# Editing an antibody against 2-amino-4-hydroxy-6-hydroxymethyldihydropteridine pyrophosphokinase

Target sequence: MSLDNTTAYLLLGGNLGNRVQNLKDAIAFLAQDAGEIIAQSAVYETAAWGKTDQPAFLNQAVAIETQLTALELLEKALNIEEKLGRIRLEKWGERLIDIDLILFGEEIINIESKLNIPHPYMQDRKFVMKPLAEIAPNVIHPILKKTIFELNCNILDDLNVIKIH

Starting antibody, with VH and VL each numbered sequentially: VH: EVQLVESGGGVVQPGGSLRLSCAVSGFTVSDVEMHWVRQAPGKGLDWVSLIRYEGGEKYYADSVKGRFTISRDSSKNSLYLQMNSLRTEDTALYYCAKSIQRGPLGYSLGFDIWGQGTMVTVSS VL: DIQMTQSPSSLSASVGDRVTITCRASQSIHFFLNWYQQKPGKAPKLLIYVASLLQSGVPSRFSGSGSGTDFTLTISSLQPEDFATYYCQQDDDDPSTFGPGTKVDIK

All structures were modelled, and all effects on binding were predicted from those models rather than measured.

## 1. VH R52S

The predicted binding verdict on VH R52S: worsened. In CDR-H2, arginine had formed a salt bridge with target E112. Serine, short and neutral, made no lasting contact, suggesting that the charge pair mattered. The starting design remained the reference.

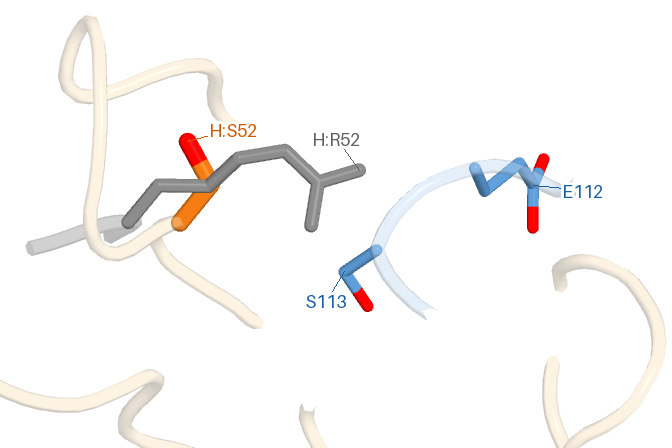
VH R52S near target E112 and S113, with the old side chain gray, the new one orange and target residues blue. Each close-up shows one of several predicted models, with close polar atoms joined by dashes; the discussion ignores those that don't recur across predictions.

## 2. VH L105I

What VH L105I did to predicted binding was weaken it. Isoleucine kept this CDR-H3 leucine's contacts with target D100, H119 and F127 and added V128, so local contacts did not explain the decline. Farther away, VH F27 and V32 lost their packing against target W92.

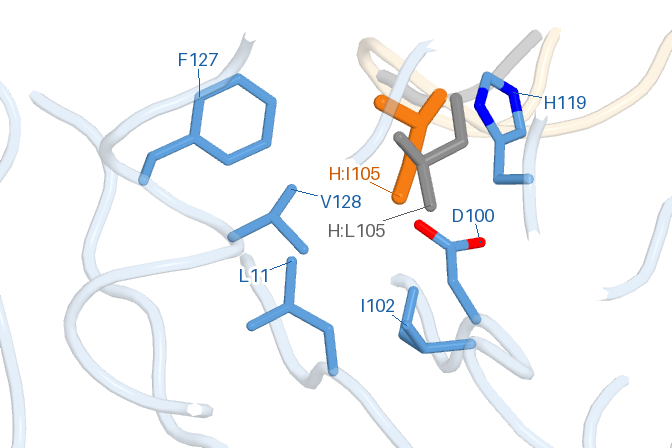
VH L105I among target D100, H119, F127 and V128.

## 3. VH L105R

In this model, VH L105R appeared to leave the binder far worse at binding the target. The complex could not be modelled reliably. A long, charged side chain probably fitted poorly where leucine had nestled against target H119 and F127.

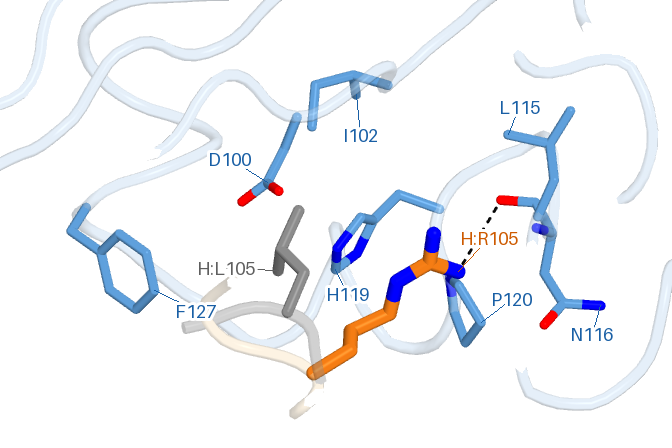
VH L105R near target D100, H119 and F127.

## 4. VH R102Q, P104K and S108Y

For VH R102Q, P104K and S108Y together, the predicted verdict was much weaker binding. No dependable pose emerged. These CDR-H3 edits removed the charge that paired with target E81 and D100, replaced a proline resting against target F127, and added bulk beside target S113 and K114. Their effects could not be separated.

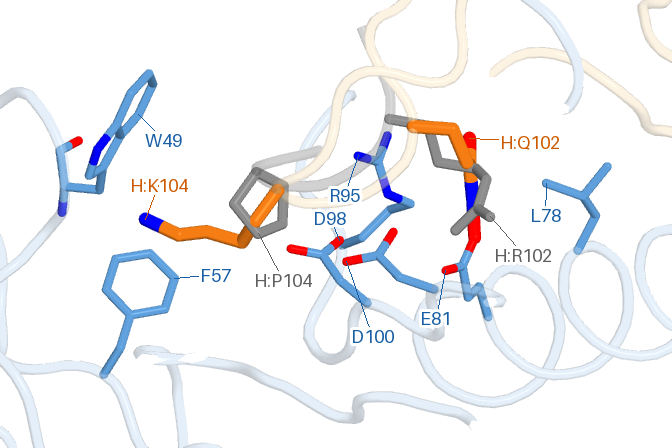
VH R102Q and P104K near target L78, E81, D98 and D100.

## 5. VH S108T

The effect of VH S108T was to strengthen predicted binding. Threonine preserved serine's backbone hydrogen bonds to target S113 and K114 and made further hydrogen bonds to both. Its extra methyl group may have held the hydroxyl in a useful orientation. This variant became the reference.

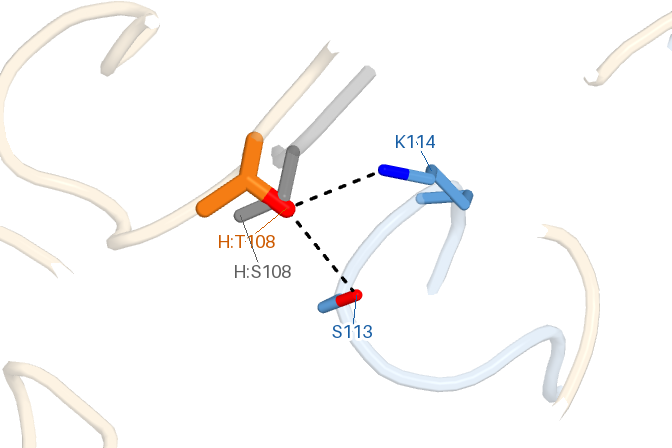
VH S108T beside target S113 and K114.

## 6. VH T108H

VH T108H left the modelled binder far worse at binding. Of threonine's hydrogen bonds, only the backbone bond to target K114 survived. The larger ring apparently could not stand in for a compact hydroxyl-bearing side chain.

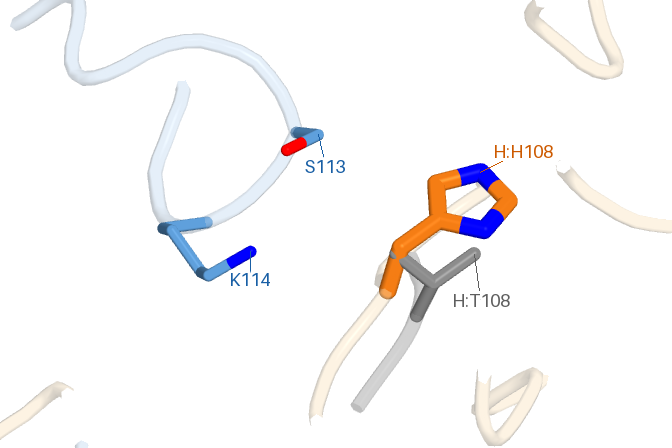
VH T108H beside target S113 and K114.

## 7. VH L105S, VL F32I and VL Y49D

The computed verdict on VH L105S with VL F32I and Y49D: greatly worsened. The binding pose became uncertain. VH L105 had lain against target H119 and F127, and VL F32 in CDR-L1 against target L71, L74, I111 and K114. Framework residue VL Y49 had hydrogen-bonded to target E82 and R95. Shrinking all three plausibly removed too much contact surface.

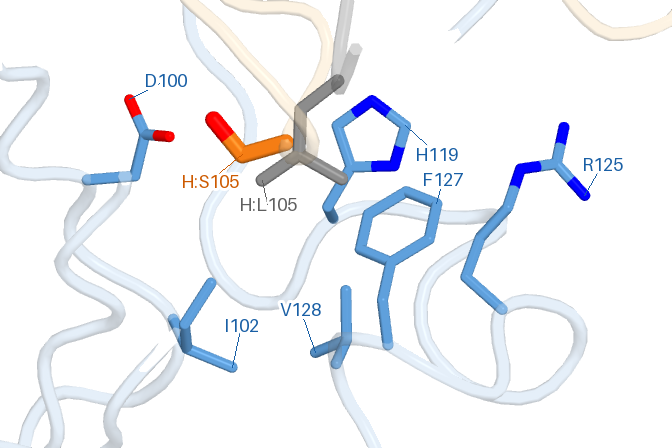
VH L105S near target D100, H119 and F127.

## 8. VH D31V, VH P104D and VL V50F

Together, VH D31V, VH P104D and VL V50F weakened predicted binding. VH position 31 only grazed the target either way, while VL F50 extended valine's contact with target L78 to L74 and E75. VH D104 gained hydrogen bonds to target N59 and D100 but brought negative charge close to target D98 and D100. VH R102 also lost its salt bridge to target D100. Repulsion may have outweighed the added contacts, though no edit was isolated.

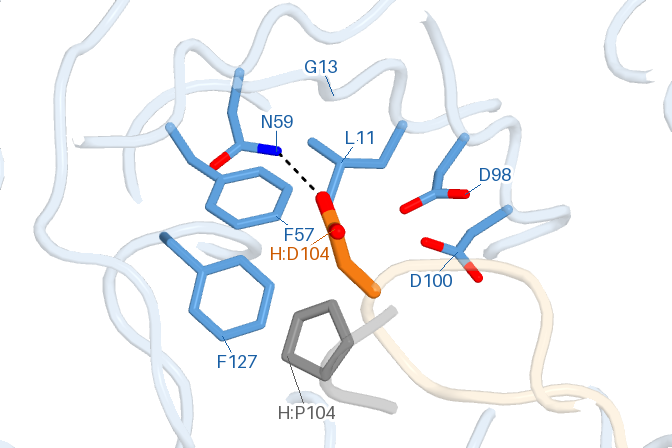
VH P104D among target N59, D98, D100 and F127.

## 9. VH T108I, VL F31D and VL L54I

In the model, VH T108I with VL F31D and L54I appeared to make a far poorer binder. No pose could be trusted. VH position 108 lost its hydroxyl, and an acid replaced the VL ring that had covered target L71, L74 and E75. Either could have hurt, whereas VL L54 had only brushed target E82.

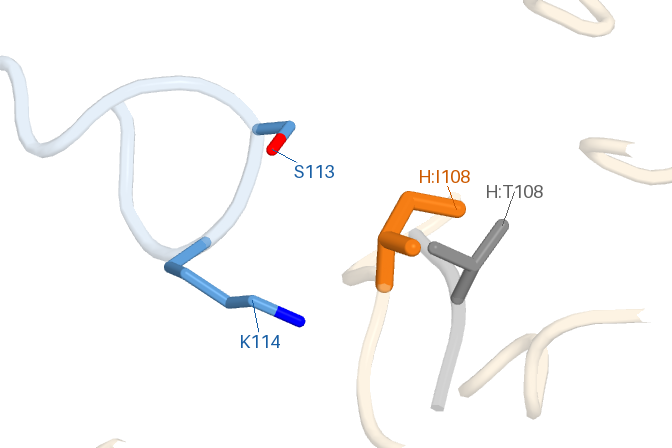
VH T108I near target S113 and K114.

## 10. VH G103D

The predicted verdict on VH G103D: much weaker binding. This CDR-H3 glycine's backbone had hydrogen-bonded to target D98. Aspartate lost that bond and made only glancing contacts, while VH Y107 lost its hold on target L115 and N116. A new salt bridge from VH R102 to target D98 did not compensate. The loop may have needed glycine's flexibility, and the acidic surroundings probably disfavored aspartate.

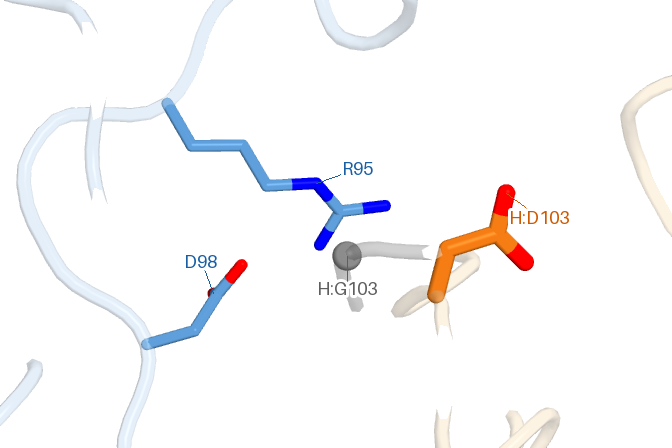
VH G103D near target R95 and D98.

## 11. VH Y59S, VH T108S and VL Y49D

What VH Y59S, VH T108S and VL Y49D did to computed binding was weaken it. Replacing the tyrosines removed hydrogen bonds from VH to target E112 and from VL to target E82 and R95. VH S108 kept only its backbone bonds. Variant 5 had already favored threonine over serine, but the tyrosines' share remained unknown.

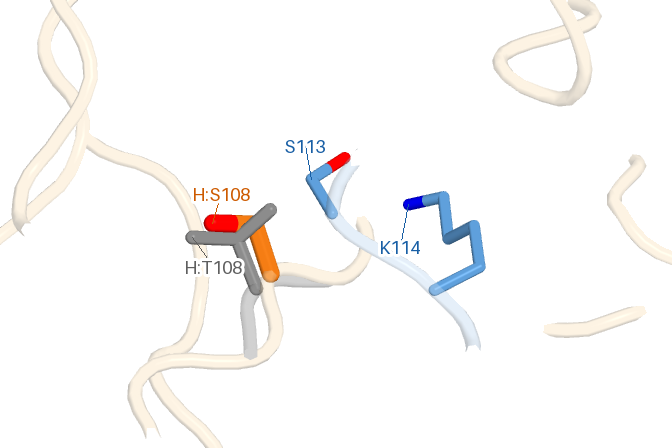
VH T108S beside target S113 and K114.

## 12. VH P104V

In this model, VH P104V appeared to leave the binder better at binding the target. Proline had packed against target F127 alone. Valine also reached target L11 and D100, and the backbones of VH V104 and L105 both hydrogen-bonded to D100, although L105 gave up packing against D100 and F127. Unlike proline, valine has a backbone NH to donate, and it probably benefited from offering that without aspartate's charge. This variant became the reference, carrying VH T108 and V104.

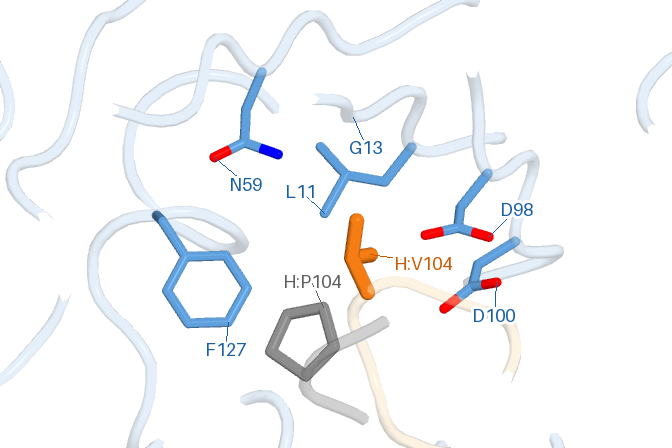
VH P104V among target L11, D100 and F127.

## 13. VH E54Y, VL F32Q and VL D91Y

For VH E54Y with VL F32Q and D91Y, the predicted verdict was far weaker binding. The model found no reliable arrangement. VH E54 in CDR-H2 had formed a salt bridge with target R125, and VL D91 in CDR-L3 another with target K114. Both charges were removed, along with the VL ring beside target L71, I111 and K114, leaving several possible causes.

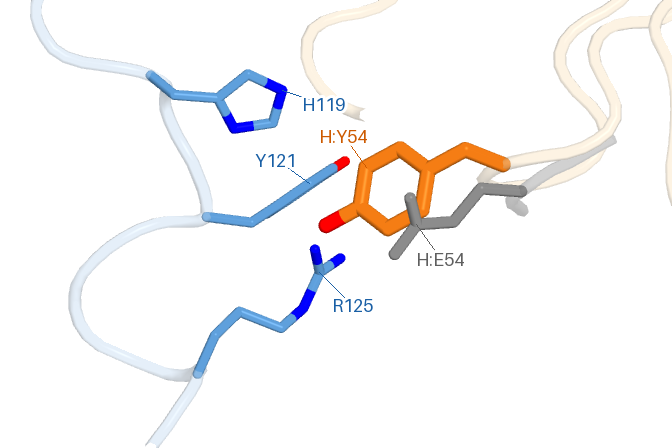
VH E54Y, laid onto the earlier design's pose, near target Y121 and R125.

## 14. VL D91S

The effect of VL D91S was to weaken predicted binding sharply. This edit alone left the pose unresolved. Serine could not supply aspartate's charge, pointing to the salt bridge with target K114 as an anchor. Its loss might also have sufficed to explain variant 13.

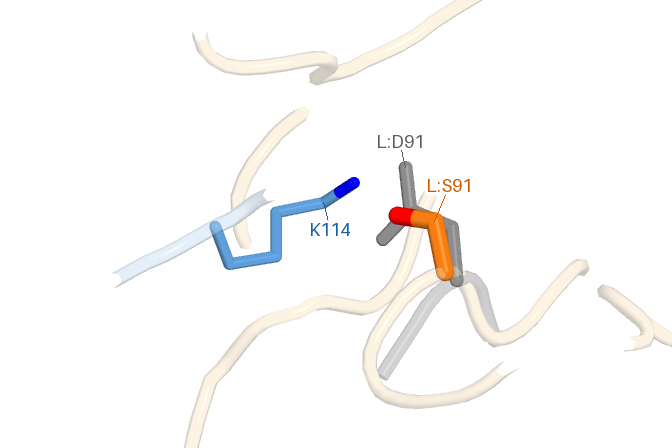
VL D91S near target K114.

## 15. VH R52K, R102N and G103V

VH R52K, R102N and G103V left the modelled binder much worse at binding. Its placement was again uncertain. Lysine retained the charge that had paired with target E112, but asparagine could not replace arginine's salt bridges to target E81 and D100. Valine added bulk where glycine had bonded to target D98. No single edit could be blamed.

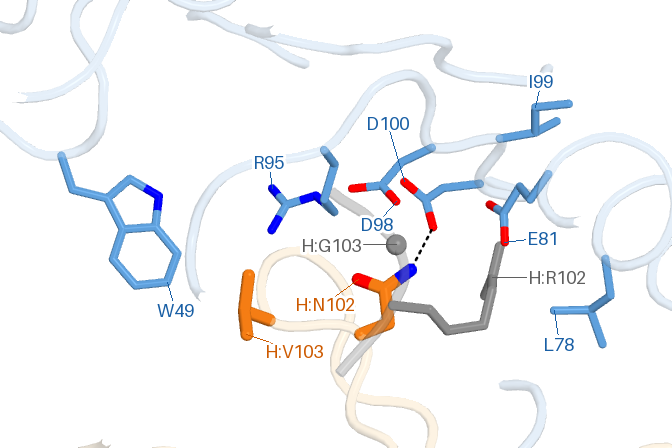
VH R102N and G103V near target E81, D98 and D100.

## 16. VH Q101M, VL S52K and VL D92L

The predicted binding verdict on VH Q101M with VL S52K and D92L: improved. In CDR-L2, lysine formed a salt bridge with target E75, where serine had made no lasting contact. In CDR-L3, leucine settled against target I111, which aspartate had only skimmed. VH position 101 lost its backbone hydrogen bond to target R95, and bonds from VH L105 to target H119 and VL Y49 to target E82 also disappeared. The new charge pair and hydrophobic contact plausibly outweighed these losses, but the credit belonged to the combination, which became the reference.

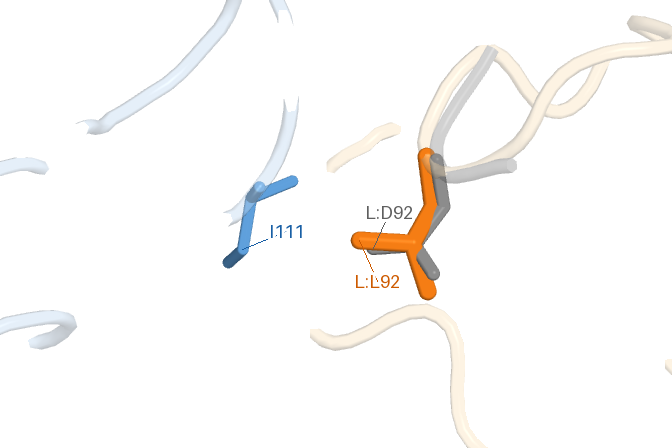
VL D92L beside target I111.

## What the predictions favored

The best design carried VH Q101M, P104V and S108T with VL S52K and D92L. Its interface was modelled confidently, and its predicted binding was far better than the starting antibody's.

Final sequence: VH: EVQLVESGGGVVQPGGSLRLSCAVSGFTVSDVEMHWVRQAPGKGLDWVSLIRYEGGEKYYADSVKGRFTISRDSSKNSLYLQMNSLRTEDTALYYCAKSIMRGVLGYTLGFDIWGQGTMVTVSS VL: DIQMTQSPSSLSASVGDRVTITCRASQSIHFFLNWYQQKPGKAPKLLIYVAKLLQSGVPSRFSGSGSGTDFTLTISSLQPEDFATYYCQQDLDDPSTFGPGTKVDIK

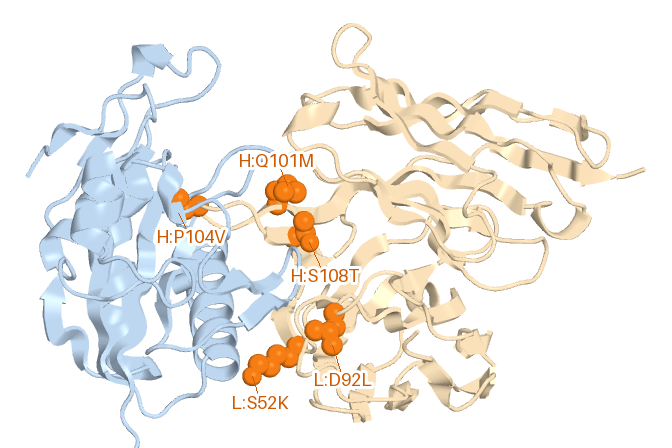
The final complex, with the target pale blue, the binder pale orange and the changed side chains as orange spheres.

Along the target's 112–114 stretch, the predictions favored arginine at VH 52 for E112, threonine at VH 108 for S113 and K114, and aspartate at VL 91 for K114. Around target D98 and D100, they favored glycine at VH 103, valine at VH 104 and leucine at VH 105, combining backbone hydrogen bonds with compact nonpolar packing.

Other features were edited only in combination, so their support was less direct. VH R102 paired with target E81 and D100, VH E54 with target R125, and VL K52 with target E75. VL F31 and F32 covered target L71, and VL L92 met target I111.

The predictions argued against removing salt bridges at VH 52 or VL 91, placing acids near target D98 and D100, putting arginine at VH 105, or replacing VH T108 with something bulkier.